# Reshaping a nanobody against a bAvd-like protein

The starting design was a 121-residue nanobody (VHH) directed at a bacterial bAvd-like domain-containing protein, of which the sequence here may be a single domain. At the outset, the prediction could not say with confidence where the nanobody sat on its target.

Target sequence: MTLANKPKLYLAMYKFIKYLYTLVHNFPKEYKYSLGENILQSGWETLDDIVFANNLPNTKKKPYIKRACGNFERLILKLHMAFKLKLFSPKQMEFIILHEVEIEKMLKGWYKWANQKY

Starting nanobody: EVQLVESGGGLVQAGGFLRLSCELRGSLFSDYVMAWFRQAPGKEREFVAGMYSSGVSVEFVKGRFTISRDNAKSTVYLQMSSLKPEDTAIYFCARSEESFTRLREENFAYWGRGTQVTVSS

Structure prediction before any mutation:
Amino acid sequence: MTLANKPKLYLAMYKFIKYLYTLVHNFPKEYKYSLGENILQSGWETLDDIVFANNLPNTKKKPYIKRACGNFERLILKLHMAFKLKLFSPKQMEFIILHEVEIEKMLKGWYKWANQKY
Amino acid sequence: EVQLVESGGGLVQAGGFLRLSCELRGSLFSDYVMAWFRQAPGKEREFVAGMYSSGVSVEFVKGRFTISRDNAKSTVYLQMSSLKPEDTAIYFCARSEESFTRLREENFAYWGRGTQVTVSS
């Protein structure tokens, strides 16, 4: 709630994490508390970095935006692994990829802005 | 030698339709991710649509663009509808090295030379 009127990136990532919880809930037990928990943690680490960067002066944001990008990269890697392990249906993976493309575009744009100015 | 040949671009009025085609030559078609990217002047190349070898497809442009493939013709299509001036760009066809990859520019090994789409108001 401390983000400047709930910026678009925060909301997109929050909604994505919410969706990931519904998917991980249905993982078989042998994956739920290993890969599943790892997926959810990577999602939260990404969102945490977004929140932290938003609460810093503009001159201090760049390293945390970069870290958010890195954590998002790790999240996506794990989601693609889960798909290879047949933990997602093709339709579910299609929806995941739409989230991936949208959020990555916003993160890259934010880092580009920070990198050009600071 | 792997080649990607795009066709079907051109000048079209806003609200119009185009179908882009991309023929893959020199390789098997059905085992790879095929994608369309676009690049407007002064902007970075961006993902438009992709199709995995499994048949899973992703279209980033909000219900207006549809990717499809014809394995017999080794051709992937981009059906574009309700075209807007902001869709003006060079459209590139791309193929992966693997049957599964992320839909990012750097994950595609083979590229066509592109086809121009210009949407006039």
């Amino acid at each position: 709630m401390t983000l400047a009127n709930k910026p678009k990136l925060y909301l997109a990532m929050y909604k994505f994490i919410k969706y990931l919880y519904t998917l991980v809930h249905n993982f078989p037990k042998e994956y739920k508390y290993s890969l599943g928990e790892n997926i959810l943690q990577s999602g939260w680490e990404t969102l945490d970095d977004i929140v932290f960067a938003n609460n810093l002066p503009n001159t201090k944001k760049k390293p945390y935006i970069k870290r958010a990008c890195g954590n998002f990269e790790r999240l996506i890697l794990k989601l693609h692994m889960a798909f290879k392990l047949k933990l997602f249906s093709p339709k579910q993976m299609e929806f995941i990829i739409l989230h991936e493309v949208e959020i990555e575009k916003m993160l890259k744009g934010w880092y580009k802005w920070a990198n050009q100015k600071y | 030698e792997v080649q990607l040949v795009e066709s079907g671009g051109g000048l079209v009025q806003a609200g119009g339709f185009l179908r882009l085609s991309c023929e893959l030559r020199g390789s098997l078609f059905s085992d790879y991710v095929m994608a369309w990217f676009r690049q407007a002047p002064g902007k970075e190349r961006e993902f438009v649509a992709g199709m995995y070898s499994s048949g899973v497809s992703v279209e980033f442009v909000k219900g207006r663009f549809t990717i499809s493939r014809d394995n017999a013709k080794s051709t992937v299509y981009l059906q574009m509808s309700s075209l807007k001036p902001e869709d003006t760009a060079i459209y590139f066809c791309a193929r992966s090295e693997e049957s599964f990859t992320r839909l990012r520019e750097e994950n595609f090994a083979y590229w066509g030379r592109g086809t121009q789409v210009t949407v006039s108001s």

Every structure described here, and every gain or loss, is a computational estimate rather than a measurement. Each trial made a few replacements in the template, meaning the best design so far. Replacements always belong to the binder, and numbering runs sequentially along each chain instead of following an antibody scheme.

## Trial 1: R102N, L103M, R104N

Making R102N, L103M and R104N in CDR3 was computed to be unfavorable, so the starting design remained the template. Two positive arginines became short, neutral asparagines, and the leucine between them became a more flexible methionine. Neither design had a reliable placement, so contacts could not explain the result.

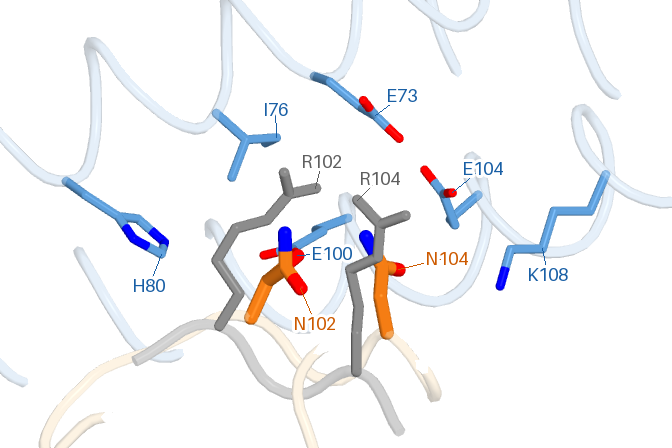
Binder replacements R102N and R104N, with old side chains in gray, new ones in orange, and target E73, I76, H80, E100, E104 and K108 in blue. The close-ups each come from a single predicted structure, whose polar contacts are dashed; the text follows the consensus of the predictions, so the two can differ.

## Trial 2: V58L, R102K

V58L in CDR2, paired with R102K in CDR3, scored below the template and was dropped. Both replacements were conservative, one staying hydrophobic and the other positive. The binder's position was still uncertain, leaving no structural explanation.

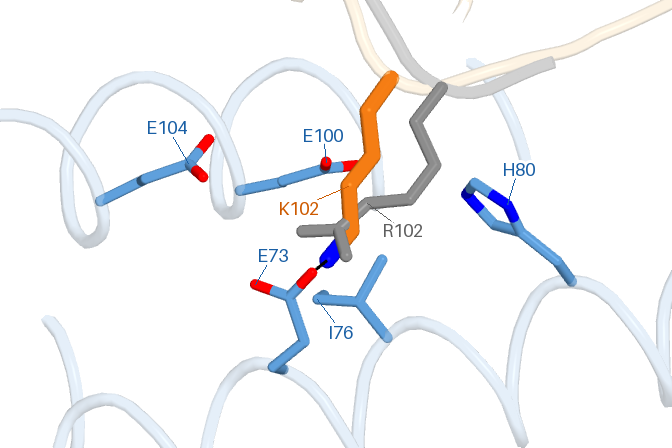
Binder R102K beside target E73, I76, H80, E100 and E104.

## Trial 3: S57H, S99D, T101V

S57H in CDR2, with S99D and T101V in CDR3, came out ahead in the prediction and gave a new template. The nanobody now had a defined position on the target's helices, where binder H57 made a backbone hydrogen bond with target E94. Binder D99 and V101 had no consistent partners there. The replacements may have favored suitable loop shapes, but their individual contributions could not be separated.

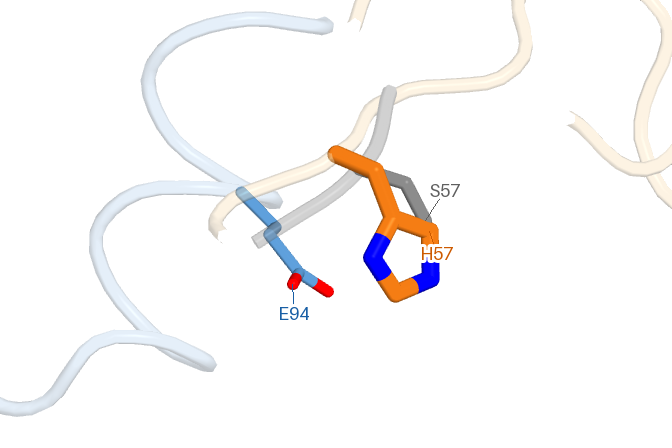
Binder S57H beside target E94.

## Trial 4: S53T, F100L

S53T in CDR2 and F100L in CDR3 were together predicted to be helpful, and both were kept. Binder position 53 made no lasting target contact before or after. Binder F100 had rested against target H80, F83, K84 and M93. The smaller leucine gave up M93, kept the others and added a backbone hydrogen bond with H80.

Nearby, binder D99 gained a salt bridge to target K84, while binder L103 eased away from target I97. Leucine may have let the loop settle better, although T53 could also have contributed.

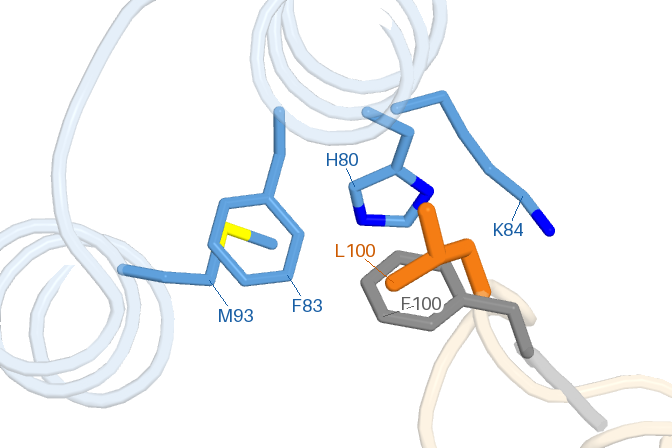
Binder F100L among target H80, F83, K84 and M93.

## Trial 5: D31Y, V58T, L100E

Combining D31Y in CDR1, V58T in CDR2 and L100E in CDR3 was computed to be strongly unfavorable, and the template stood. Binder D31 had only grazed target K84, but V58 had lain against target E94, I97 and L98, and L100 against target H80, F83 and K84. The variant could no longer be placed reliably. Putting a hydroxyl and a negative charge into these partly hydrophobic contacts was a plausible cause.

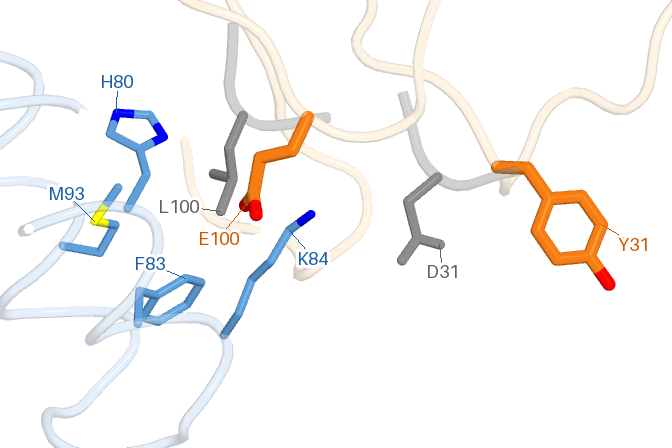
Binder L100E and D31Y with target H80, F83, K84 and M93.

## Trial 6: H57R, D99S

The variant with H57R in CDR2 and D99S in CDR3 came out behind in the prediction and was set aside. Arginine only brushed target E94, losing the backbone hydrogen bond seen with histidine, and neutral serine could not keep the salt bridge to target K84. Binder L100 also lost its hydrogen bond with target H80. These polar losses apparently outweighed the renewed contact between binder L103 and target I97.

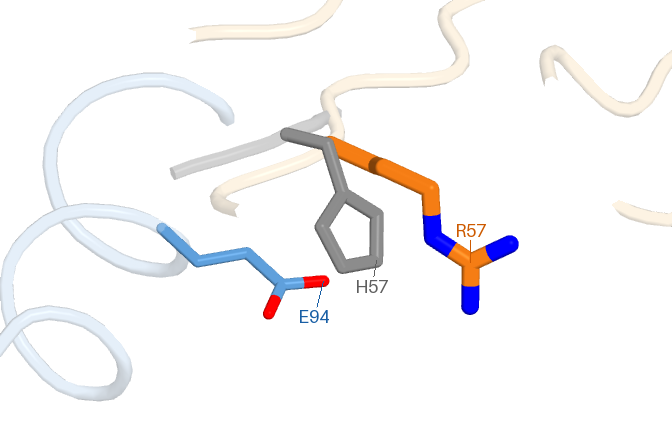
Binder H57R next to target E94.

## Trial 7: M34V, E105P

With M34V in CDR1 and E105P in CDR3, the design scored above the template and took its place. Neither position engaged the target consistently in either design, and binder L100 lost its backbone hydrogen bond with target H80, so the contacts did not explain the gain. An internal effect was possible, since proline restricts backbone motion and valine is less flexible than methionine.

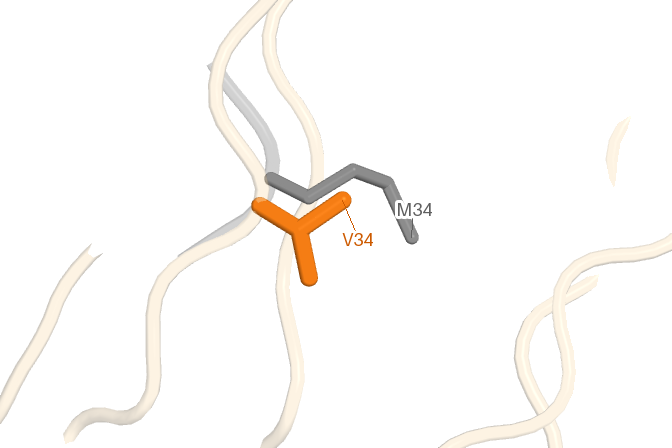
Binder M34V, with no target residue close enough to be drawn.

## Trial 8: R102L, R104H, E106Y

The CDR3 replacements R102L, R104H and E106Y were predicted to be very harmful as a set and were discarded. Binder R102 had formed salt bridges with target E73, E100 and E104, and binder R104 with target E73 and E104. All of these disappeared. Leucine still touched target E73, I76 and E100, histidine met target E104 and K108, and binder position 106 remained without a regular partner.

Other contacts shifted too: binder D31 gained a salt bridge to target K84, while binder L100 left target F83. Removing both positive charges beside an acidic patch probably cost more than the rearrangement returned.

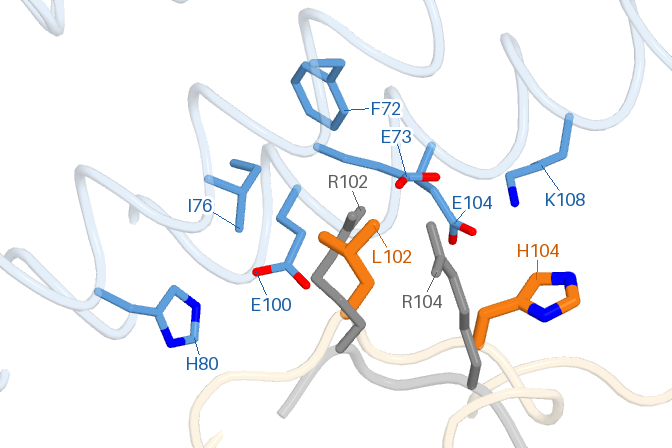
Binder R102L and R104H facing target F72, E73, I76, H80, E100, E104 and K108.

## Trial 9: Y52W, V56Y

Y52W and V56Y, both in CDR2, scored far below the template, which stayed unchanged. Binder Y52 had leaned on target I97, and binder V56 on target P90 and E94. With larger aromatic side chains at both positions, the prediction found no convincing arrangement of the complex. The loop may have lacked room for so much bulk.

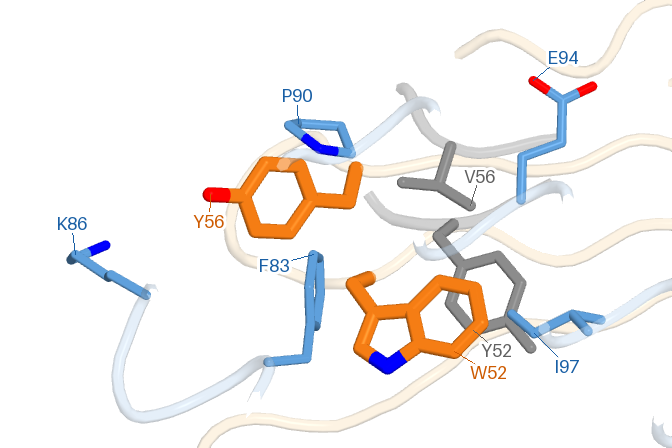
Binder V56Y and Y52W near target F83, K86, P90, E94 and I97.

## Trial 10: L100R, R104V

Introducing L100R and R104V into CDR3 left the design far behind in the prediction, and neither was kept. Binder R100 still touched target H80 and K84 but lost F83. Binder V104 touched target E104 without the former salt bridges to target E73 and E104, and binder R102 lost its hold on target E100.

New contacts, including a backbone hydrogen bond from binder L103 to target E100, did not compensate. In effect, a positive charge had moved from an acidic patch to a spot beside a lysine, which was probably a poor exchange.

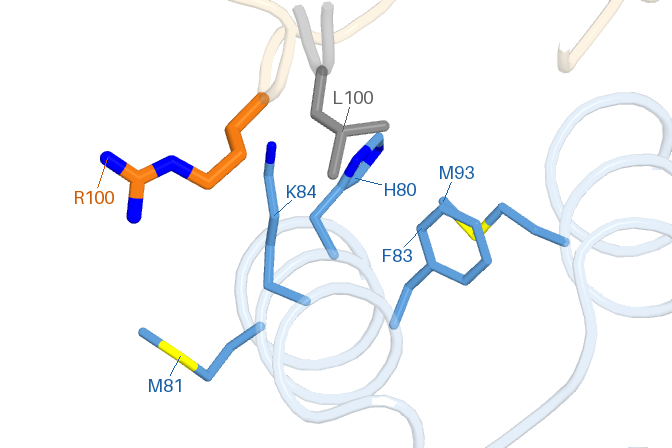
Binder L100R among target H80, M81, F83, K84 and M93.

## Trial 11: Y52R, G55S, R102Q

Y52R and G55S in CDR2, together with R102Q in CDR3, were computed to be highly unfavorable and were not adopted. The variant had no dependable position on the target. Likely liabilities included a charge where tyrosine had met hydrophobic target I97, and a neutral glutamine where arginine had paired with target E73, E100 and E104. Binder G55 had only skimmed target E94, though its flexibility may have mattered.

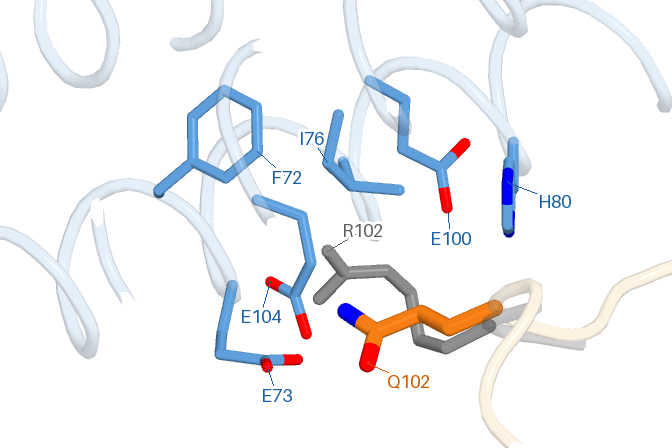
Binder R102Q, with the variant overlaid on the earlier design's pose, near target F72, E73, I76, H80, E100 and E104.

## Trial 12: Y52F, G55K, L103I

A design carrying Y52F and G55K in CDR2 and L103I in CDR3 scored below the template and was dropped. Phenylalanine preserved the contact with target I97, while lysine formed no stable pairing with target E94. Binder I103 rested on target V101, where leucine had lightly touched target I97, E100 and V101. These modest contact changes did not single out a cause.

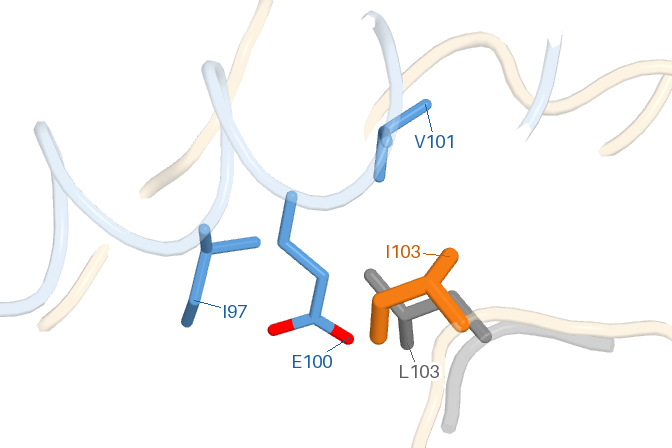
Binder L103I beside target I97, E100 and V101.

## Trial 13: V56I, R102Y

The pairing of V56I in CDR2 with R102Y in CDR3 was computed to be favorable, and both entered the template. Isoleucine kept valine's contacts with target P90 and E94 and also reached F83 and M93. Tyrosine gave up arginine's salt bridges but lay across target F72, E73, I76, E100 and E104.

Binder L103 settled against target E100 with a backbone hydrogen bond, and framework residue E44 met target K108, although binder R104 lost its salt bridge to target E104. Broader surface contact plausibly made up for the lost charge pairs. Unlike trial 8, this design also kept the binder's R104. Neither replacement was tested alone, so the credit belongs to the pair.

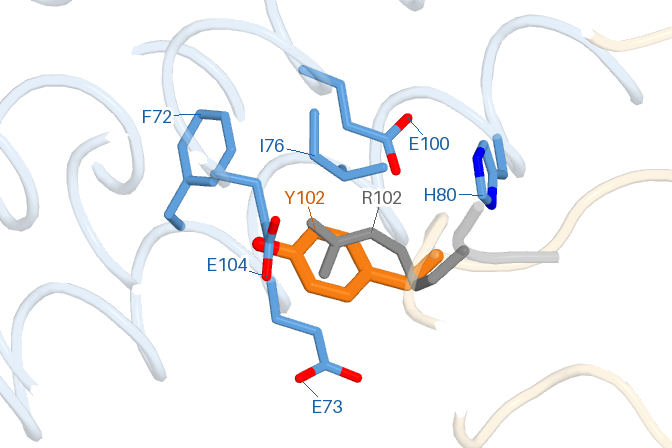
Binder R102Y facing target F72, E73, I76, H80, E100 and E104.

## Trial 14: Y52E, L100T

Y52E in CDR2 with L100T in CDR3 was predicted to be severely harmful, leaving the template as it was. Binder Y52 had covered target I97, and binder L100 had sat against target H80 and K84. The variant's placement became uncertain, perhaps because smaller, more polar side chains covered these surfaces poorly.

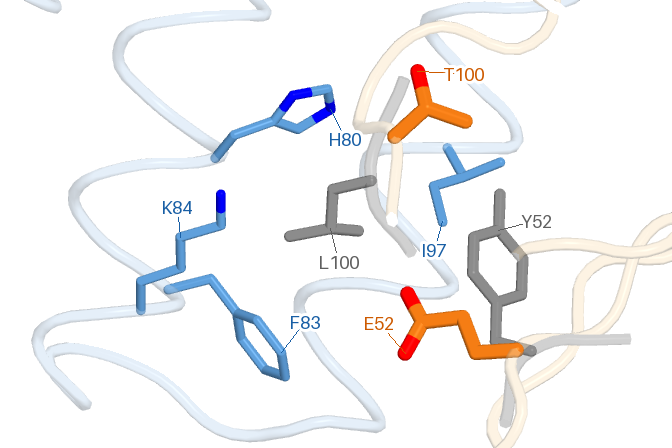
Binder L100T and Y52E, with the variant overlaid on the earlier design's pose, near target H80, F83, K84 and I97.

## Trial 15: H57N, V58I, L103A

H57N and V58I in CDR2, plus L103A in CDR3, came out far behind in the prediction and were discarded. In the template, binder H57 and L103 made backbone hydrogen bonds with target E94 and E100 respectively, while binder V58 fitted against target E94, I97 and L98. No trustworthy complex emerged for the variant. Side chains help position the backbone, so these replacements may have unsettled both loops at once.

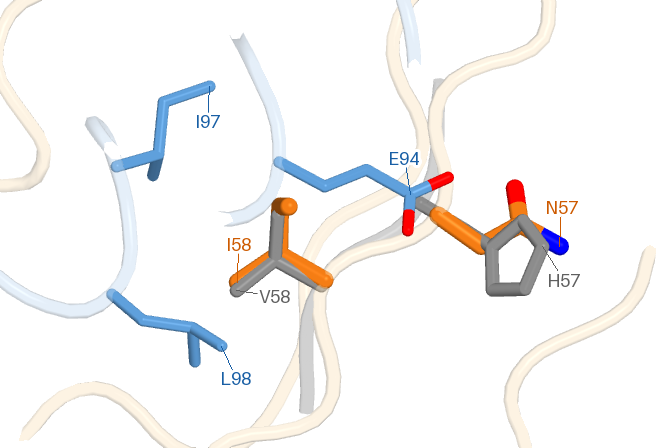
Binder V58I and H57N with target E94, I97 and L98.

## Trial 16: G55R, I56L

The neighboring CDR2 replacements G55R and I56L scored far below the template and were not carried forward. Binder G55 had been at the fringe of target E94, and binder I56 had nestled among target F83, P90, M93 and E94. Afterward, the binder had no well-defined position. Arginine may have strained a turn suited to glycine, or leucine's different branching may have spoiled the fit.

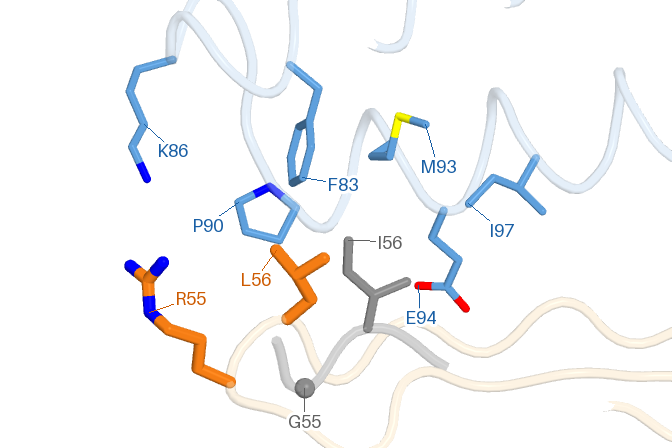
Binder I56L and G55R near target F83, K86, P90, M93, E94 and I97.

## Trial 17: V58I, E59R, L103F

Together, V58I and E59R in CDR2 and L103F in CDR3 were computed to be very unfavorable, and the template was retained. They added bulk where binder V58 met target E94, I97 and L98, reversed a charge at the edge of target L98, and introduced a ring where leucine met target E100. The prediction could not seat this variant with confidence. V58I also appeared in trial 15, which suggested a tight site without proving it.

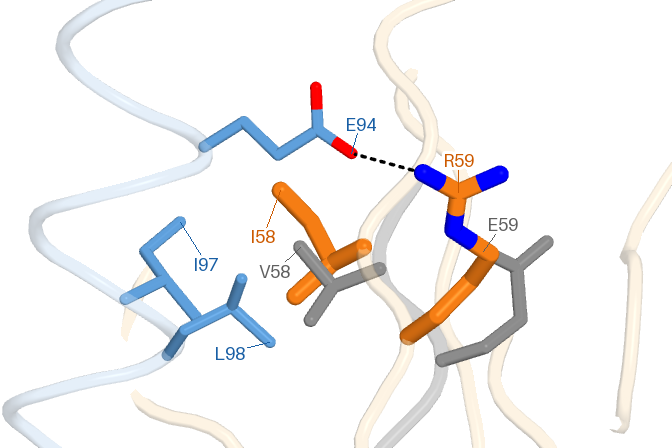
Binder V58I and E59R beside target E94, I97 and L98.

## Trial 18: Y52H, L100F, V101T

Y52H in CDR2, combined with L100F and V101T in CDR3, was predicted to be strongly harmful, so the template did not change. Binder Y52 had contacted target I97, L100 had contacted target H80 and K84, and binder V101 had only brushed target H80 and E100. The variant's orientation was unresolved. The result agreed with trial 4 in hinting at leucine over phenylalanine, but the two more polar replacements could equally have been responsible.

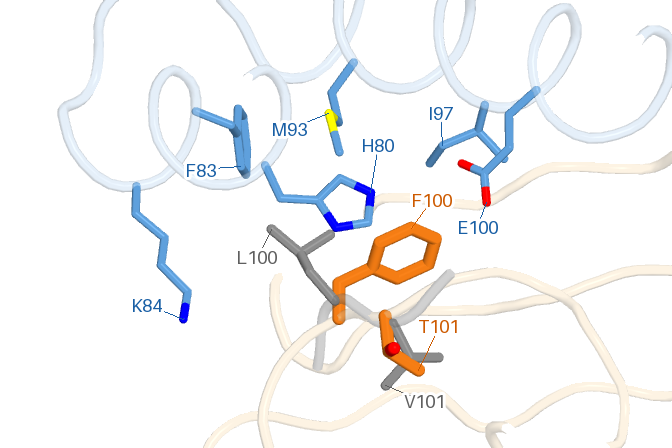
Binder L100F and V101T with target H80, F83, K84, M93, I97 and E100.

## The overall best design

The template from trial 13 was the best design, scoring far above the start with a confidently predicted interface. It carried M34V, S53T, V56I, S57H, S99D, F100L, T101V, R102Y and E105P.

Final nanobody: EVQLVESGGGLVQAGGFLRLSCELRGSLFSDYVVAWFRQAPGKEREFVAGMYTSGIHVEFVKGRFTISRDNAKSTVYLQMSSLKPEDTAIYFCARSEEDLVYLRPENFAYWGRGTQVTVSS

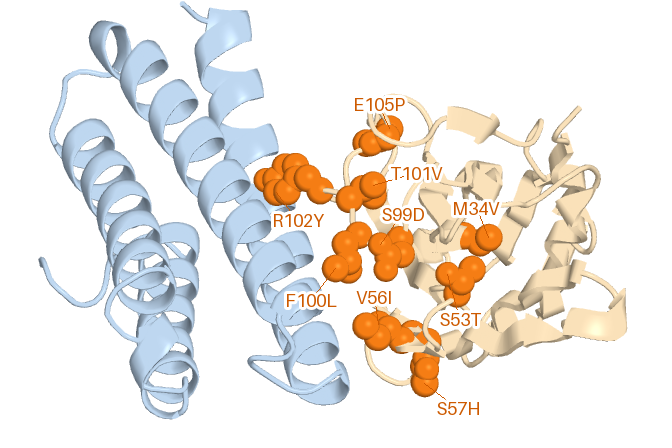
The whole final complex, with the target in pale blue, the binder in pale orange and side chains that differ from the start as orange spheres.

## What this target wants from a binder

In CDR2, the predictions favored closely fitted, largely hydrophobic side chains: aromatic Y52 on target I97, branched I56 among target F83, P90, M93 and E94, and compact V58 against target E94, I97 and L98. Binder H57 added a backbone hydrogen bond with target E94.

In CDR3, they favored a medium-sized hydrophobic L100 beside target H80 and K84, and a broad aromatic Y102 across target F72, I76 and the neighboring glutamates. Binder L103 supplied a backbone hydrogen bond with target E100, and positive R104 paired with target E73.

The binder's framework also took part in the modelled interface, though it was never varied. Its acidic E44 formed salt bridges with target K108 and K112, and its E46 with target K105. Its F47 and F60 lay against target V101, with F60 also reaching target E102.

The predictions disfavored designs with polar or charged residues at binder position 100, or without arginine at binder position 104. Every variant that replaced binder Y52, G55, V58 or L103 also fell behind, even when the chemistry was similar. Because replacements always came in groups, these preferences are inferences. Overall, the predictions favored snug hydrophobic contact along the helices, supported by complementary charges.